# Nanobody variants against PqqA binding protein

The target is PqqA binding protein, or possibly one domain of it. Its site is mostly helical, with an adjoining strand and loops, and mixes acidic side chains with hydrophobic patches.

Target sequence: MTADAPVISGSSVVKLARGVRLHEDPVRGQTVLLAPERAMAVDDIAVAIVQALDGERNLDRIAADFAEKFDAPVEEIAEDVRTFVQELSVRRMLEIVQ

Starting nanobody: QVQLQESGGGLVQPGGSLRLSCAASGFTISDYAQSWVRQAPGEGREWVSSIRRGNGLRYYADSVKGRFTIARDNVKNTLYLLMDSLKSDDTAVYYCARHDFFYNDPSWGQGTQVTVSS

Here is the predicted structure of the unmutated complex.
């Protein structure tokens, strides 16, 4: 079976899967995204994206909010957000709401 | 193997400019995201700017927006932070970091001191 992660689009609404959370590692001075079986270090932009995944806004709305916050082109931010969220989906770190 | 080496810090007067460099070896910088962060004495780490892998989208903290520019030179395999209109609040040790696509194990440089003082 070739089970692929759902395709993430600008209309997707997602939140972190049950048991997945951000954790600051004070020993290494880095932030990790913790899941039951794994952890990934995340940079400050990835932290901002994860914190925005509220299960309410779709990714296009999150990108628009980020364009205002970061003064950056919304289409490029939308691509960055979608790509990162797709990678989280592949790693089963998300719940797809719609 | 993977190494990041910051340079270009120094003492500068308010309103002045500096260019920080982060020479990378052991990897191709365009294949990864990079960040600049800074740490002032007695304070925690403060994110300054990032450049994303691939399209090179650039992000800036509110505190430096409009004054700092992050850039990459892929031929020299070097990351830069161009700092203009420096203020005393910019005084800190500046670090560059490499983040892989999956963010499993960031690599850090040793830091370069920037001091803005009249």
């Amino acid at each position: 079976m070739t089970a692929d992660a759902p395709v993430i689009s600008g209309s997707s609404v997602v939140k972190l899967a049950r048991g997945v959370r951000l954790h600051e590692d004070p020993v290494r001075g880095q932030t990790v995204l913790l899941a039951p079986e794994r952890a990934m270090a995340v940079d400050d932009i990835a932290v901002a994206i994860v914190q925005a995944l509220d299960g309410e806004r779709n990714l296009d709305r999150i990108a628009a909010d980020f364009a205002e916050k970061f003064d950056a082109p919304v289409e490029e931010i939308a691509e960055d957000v979608r790509t990162f969220v797709q990678e989280l989906s592949v790693r089963r770190m998300l719940e797809i709401v719609q | 193997q993977v190494q990041l080496q910051e340079s270009g810090g120094g003492l500068v007067q308010p309103g002045g400019s500096l260019r920080l460099s982060c020479a990378a070896s052991g990897f191709t910088i365009s294949d990864y995201a990079q960040s600049w962060v800074r740490q002032a004495p007695g304070e925690g780490r403060e994110w300054v700017s990032s450049i994303r892998r691939g399209n090179g989208l650039r992000y800036y903290a509110d505190s430096v927006k409009g004054r700092f520019t992050i850039a990459r030179d892929n031929v020299k395999n070097t990351l830069y932070l161009l700092m203009d209109s420096l203020k005393s609040d910019d005084t800190a040790v500046y670090y560059c970091a490499r983040h892989d696509f999956f963010y499993n194990d960031p690599s850090w440089g040793q830091g370069t001191q920037v001091t803005v003082s009249s």

All structures and binding changes here come from computation, with nothing measured at the bench. Numbering runs sequentially along each chain, not by an antibody scheme, and residues belong to the nanobody unless marked as the target's. Each step applies swaps to the reference, the best design so far.

1. What do L57F in CDR2 and F102Y and N104R in CDR3 do? They bring a large predicted loss. In the reference, L57 rests against target E76 and I77, F102 meets target R91, and N104 grazes target A41. All three side chains grow, so crowding is possible, but the variant cannot be placed reliably and no single swap can be blamed.

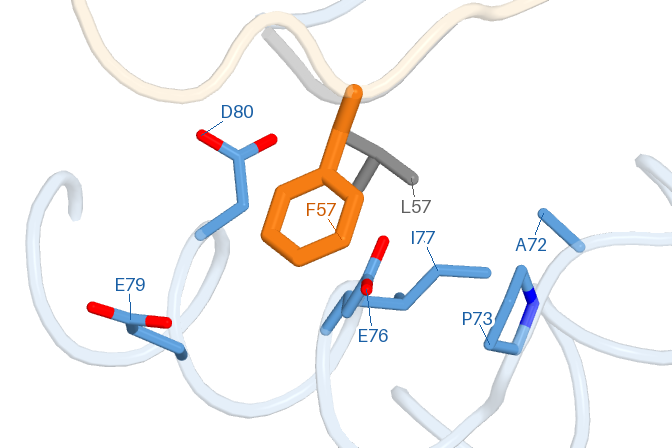
L57F overlaid on the reference pose, with the old side chain gray, the new one orange, and target residues including E76 and I77 blue. Here and below, any dashes link polar atoms that lie close in one sampled model; the text goes by what most predictions agree on, which may be fewer bonds.

2. What if R52N and N55R move an arginine along CDR2? Computed binding goes down sharply. R52 forms salt bridges with target D43 and D80, whereas N55 only skims target E76 and E79. No dependable arrangement emerges despite the unchanged net charge, suggesting that the position of the charge matters.

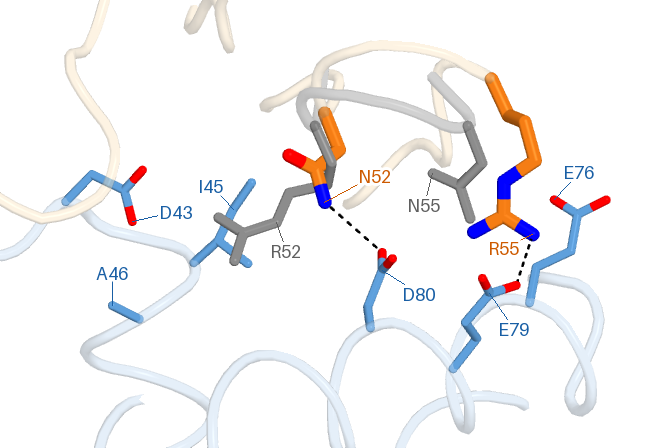
R52N and N55R near target D43, E76, E79 and D80.

3. How does R52S fare alongside the CDR3 swaps F101G and Y103F? The variant is predicted to bind much worse. Serine cannot replace the salt bridges of R52, glycine removes the ring lying against target E87, and residue 103, beside target M40, loses its hydroxyl. The new geometry is uncertain, and these effects cannot be separated.

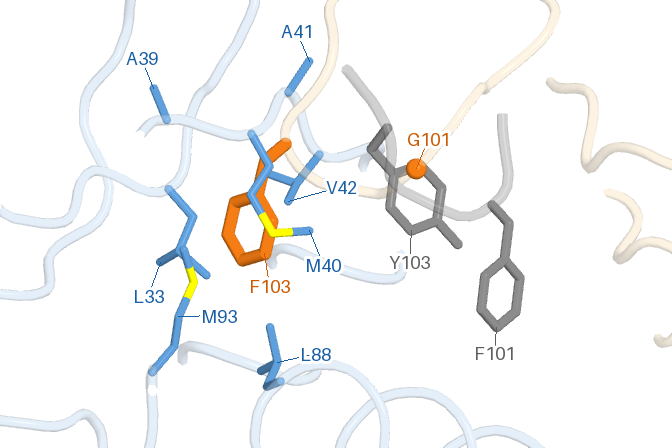
Y103F and F101G on the reference pose, with target M40, A41 and V42.

4. What follows from H99N and F101D in CDR3? There is a predicted gain, and this variant becomes the reference. H99 lay against target D43 and F101 against target E87, while both replacements merely brush target D43. The benefit may come from an accompanying shift of the nanobody. The F102 backbone now hydrogen-bonds to target D43, and its ring settles among target A46, I49, D80 and F84. Y103 hydrogen-bonds to target E87 and R91, N104 pairs backbones with target A41, and framework K65 bonds to the backbone of target E68.

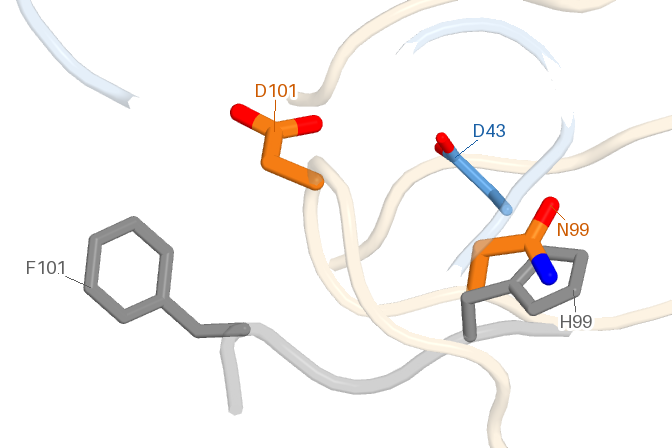
F101D and H99N beside target D43, with the old binder laid onto the new pose.

5. How do two lysines, Y59K in CDR2 and N99K, affect the design? The predicted loss is large, with no trustworthy placement. N99 contributes little contact, but Y59 covers target I45, F70 and I77 and hydrogen-bonds to target D80. Lysine complements the nearby acids in charge, yet is probably a poor substitute for a ring on that hydrophobic patch.

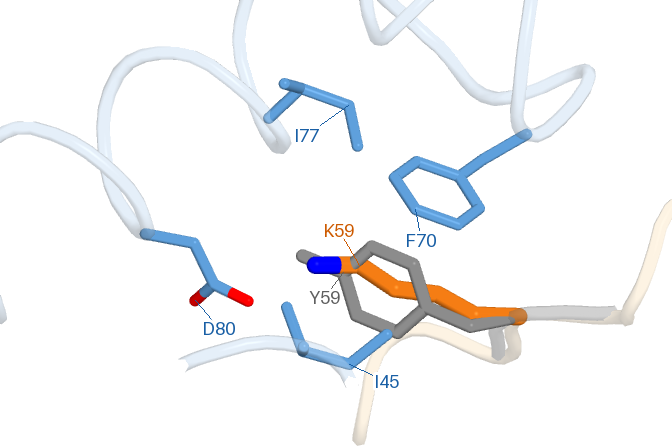
Y59K on the reference pose, among target I45, F70, I77 and D80.

6. What happens with R52S and L57T together? Computed binding falls steeply, leaving the complex poorly defined. Serine gives up the salt bridges to target D43 and D80, and threonine offers less hydrophobic surface to target E76 and I77. Since every variant lacking R52 so far fares badly, that swap is the stronger suspect.

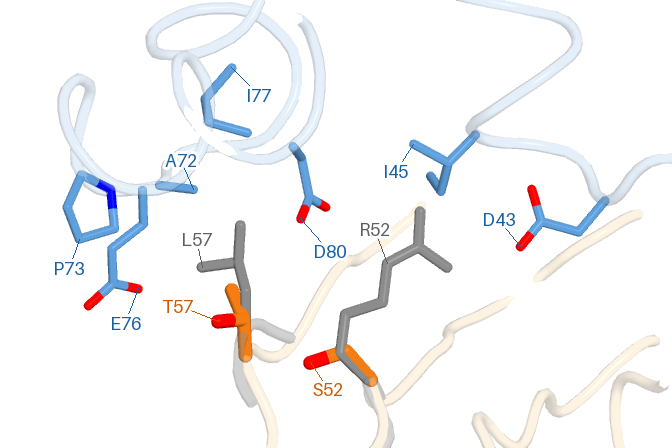
L57T and R52S on the reference pose, near target D43, E76, I77 and D80.

7. Where do L57S and Y59D lead? They lead to a large predicted loss. L57 and Y59 both contact target I77, and small polar replacements would leave it less covered. Aspartate may also repel target D80, the tyrosine's hydrogen-bond partner, though there is no reliable structure to confirm this.

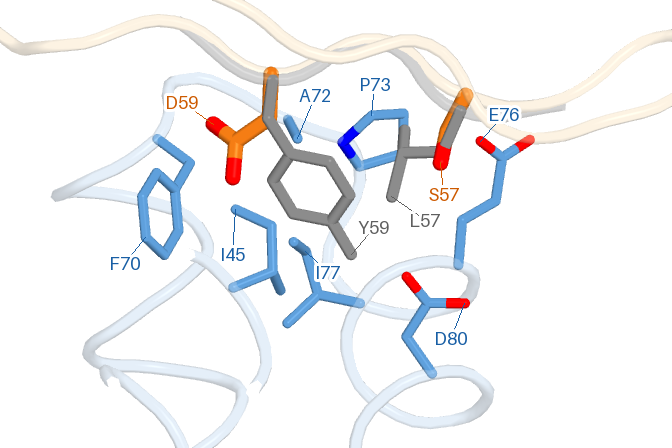
Y59D and L57S on the reference pose, with target I45, F70, I77 and D80.

8. What is the effect of R52E, Y59W and Y103T? This design is predicted to bind far worse, and its orientation is unresolved. Glutamate reverses the charge facing target D43 and D80, while tryptophan enlarges residue 59. Threonine is probably too short to replace Y103, which lies across target M40, V42 and F84 and reaches target E87 and R91.

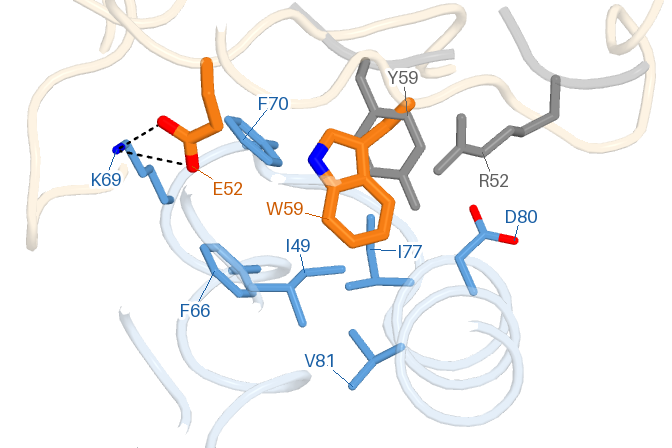
Y59W and R52E, with target F66, F70, I77 and D80.

9. How does CDR3 respond to F102K, Y103R and N104G? Computed binding drops a long way. Flexible, charged chains replace the two rings that share target F84, and glycine strips the side chain lying along target A41, V42 and D43. No clear binding mode appears, plausibly because added positive charge cannot make up for lost aromatic packing.

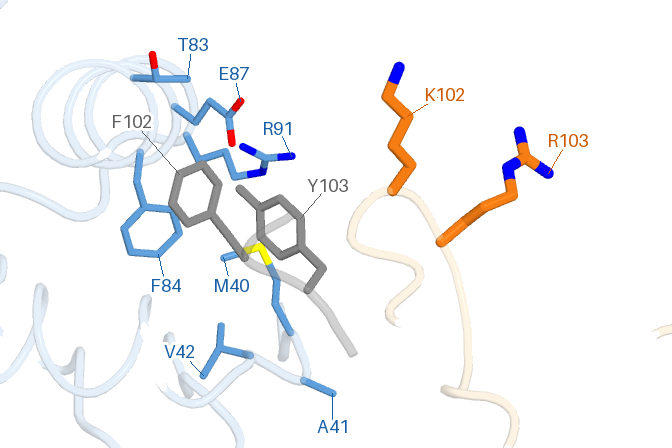
F102K and Y103R on the reference pose, near target M40, F84, E87 and R91.

10. What comes of N99I, F102V and Y103S? The result is a large predicted loss. I99 leans on target D43, but neither V102 nor S103 keeps a lasting hold on the target. The nanobody shifts, and N104 loses its hydrogen bonds to target A41 and V42. R53 gains a salt bridge to target E87, although D101 also approaches that acid and may be repelled.

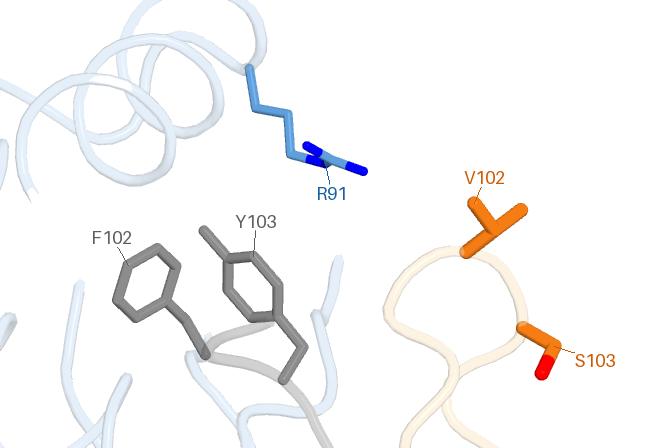
F102V and Y103S with target R91, the old binder laid onto the new pose.

11. What if the same pair becomes aliphatic, through F102V and Y103I? Binding is predicted to be much worse, with no convincing fit. Both replacements are hydrophobic, so that property alone seems insufficient. They lack the broad rings that meet target F84, and isoleucine cannot supply the hydroxyl bonds to target E87 and R91.

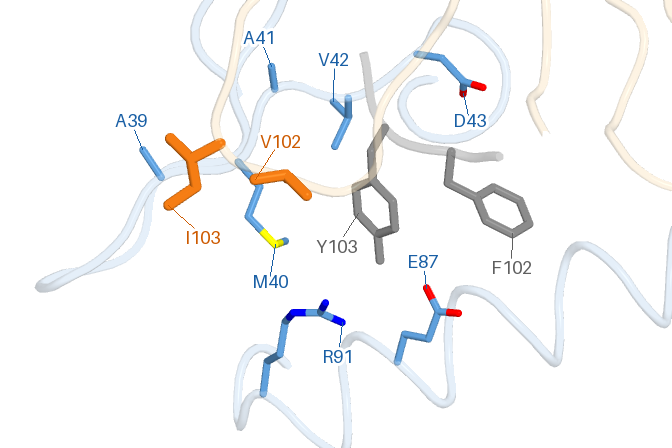
F102V and Y103I on the reference pose, beside target M40, V42, E87 and R91.

12. Which way do L57T and D101G move the design? Computed binding goes up, and both swaps enter the reference. T57 trades leucine's packing for a hydrogen bond to target E76. Residue 101 still hardly meets target D43, but removing its negative charge may ease repulsion. Either swap could be responsible, and the gain comes despite R52 losing its salt bridge to target D80. L57T is thus acceptable here, which points further toward R52S in step 6.

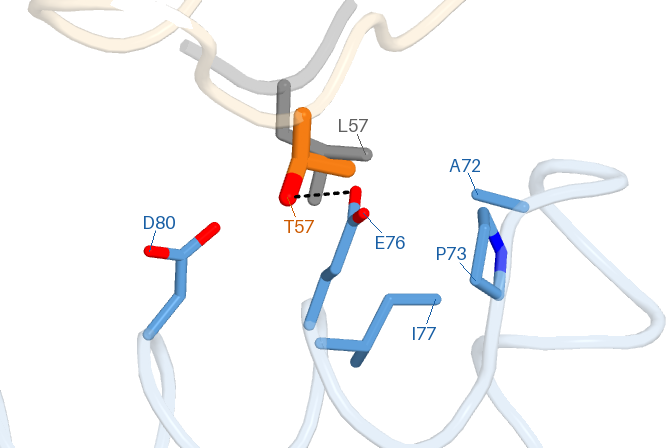
L57T beside target E76, I77 and D80.

13. What about S50I in CDR2, with N99H and P106G in CDR3? The variant is predicted to bind better and becomes the reference. Isoleucine makes hydrophobic contact with target I45, which serine scarcely reached, and the restored H99 hydrogen-bonds to target D43. Both plausibly help, even as Y59 slips away from target I77. Residue 106 has no stable contact before or after, so contacts do not explain its role.

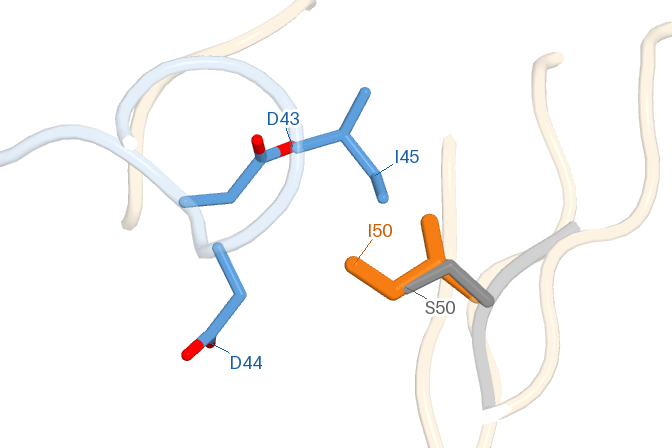
S50I next to target D43, D44 and I45.

14. How do R52K, Y59G and F102L compare with that reference? They give a large predicted loss, and no credible complex results. Lysine keeps the charge facing target D43 but changes its geometry. Glycine removes the ring over target I45 and F70, and leucine offers less surface to target T83 and F84. Any of these could contribute.

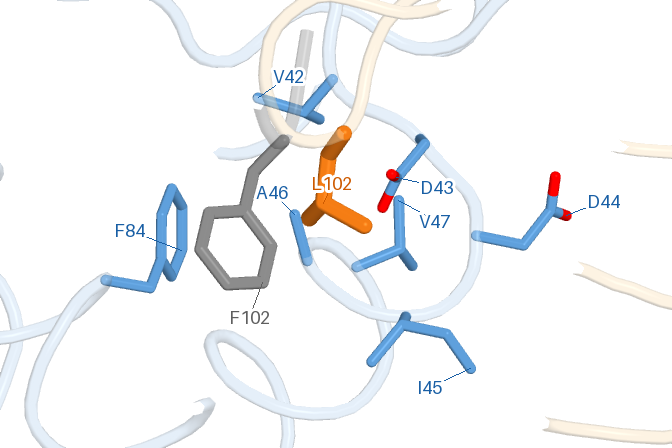
F102L on the reference pose, near target D43, A46 and F84.

15. What do R52Y, F102Y and Y103M produce? Computed binding goes far down. Y52 hydrogen-bonds to target D43 but cannot form a salt bridge, and M103 retains only the contact with target M40. Y102 adds a hydrogen bond to target D80, which either fails to offset those losses or carries its own cost.

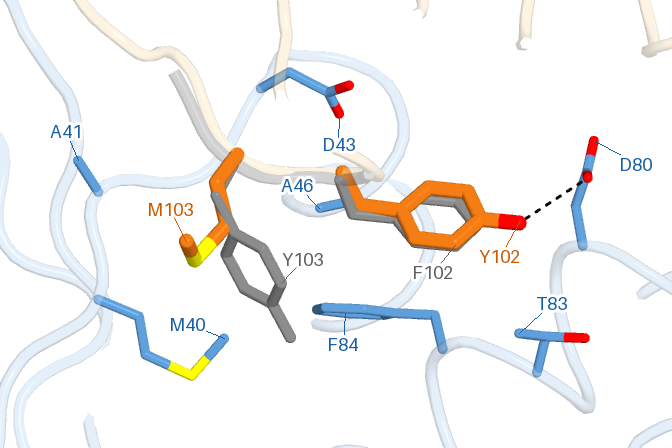
F102Y and Y103M among target M40, D43, D80 and F84.

16. What if rings replace rings, through Y59W, F102Y and Y103F? A large predicted loss follows. W59 extends to target F66 and I77, and Y102 hydrogen-bonds to target D80 while leaving target A46. F103 keeps its packing but loses the hydrogen bonds to target E87 and R91. That missing hydroxyl, or the cost of burying a new one at 102, may outweigh the added contacts, but the contacts alone do not settle it.

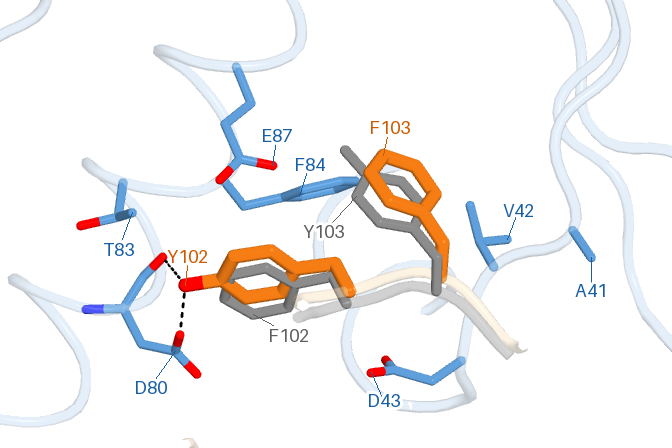
F102Y and Y103F with target V42, D80, F84 and E87.

The best design is the one from step 13, predicted to bind far better than the start, with a confidently modelled interface. Its net changes are S50I, L57T, F101G and P106G, since position 99 returns to histidine.

Final nanobody: QVQLQESGGGLVQPGGSLRLSCAASGFTISDYAQSWVRQAPGEGREWVSIIRRGNGTRYYADSVKGRFTIARDNVKNTLYLLMDSLKSDDTAVYYCARHDGFYNDGSWGQGTQVTVSS

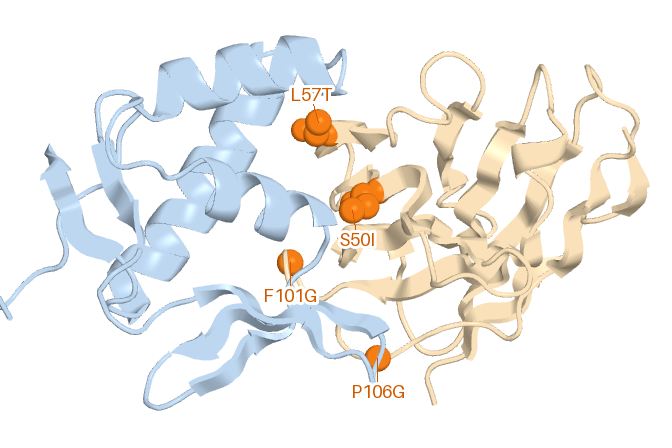
The final complex, with the target pale blue, the nanobody pale orange, and side chains that differ from the start as orange spheres.

In CDR3, the predictions favor phenylalanine at 102 against target A46 and F84, and tyrosine at 103, spanning target M40 and V42 while bonding to target E87 and R91. N104 holds the backbone of target A41 and V42, while H99 and the CDR2 residue R52 engage target D43. Framework W47, with I50 and Y59, covers the hydrophobic patch around target I45 and F70. Y59 and T57 both hydrogen-bond to target D80 in the final model, and glycine suffices at 101 and 106.

The predictions disfavor combinations that remove R52, shrink or charge the rings at 59, 102 and 103, or exchange those rings for others. Because every step combines swaps, these preferences are inferred from patterns across the series.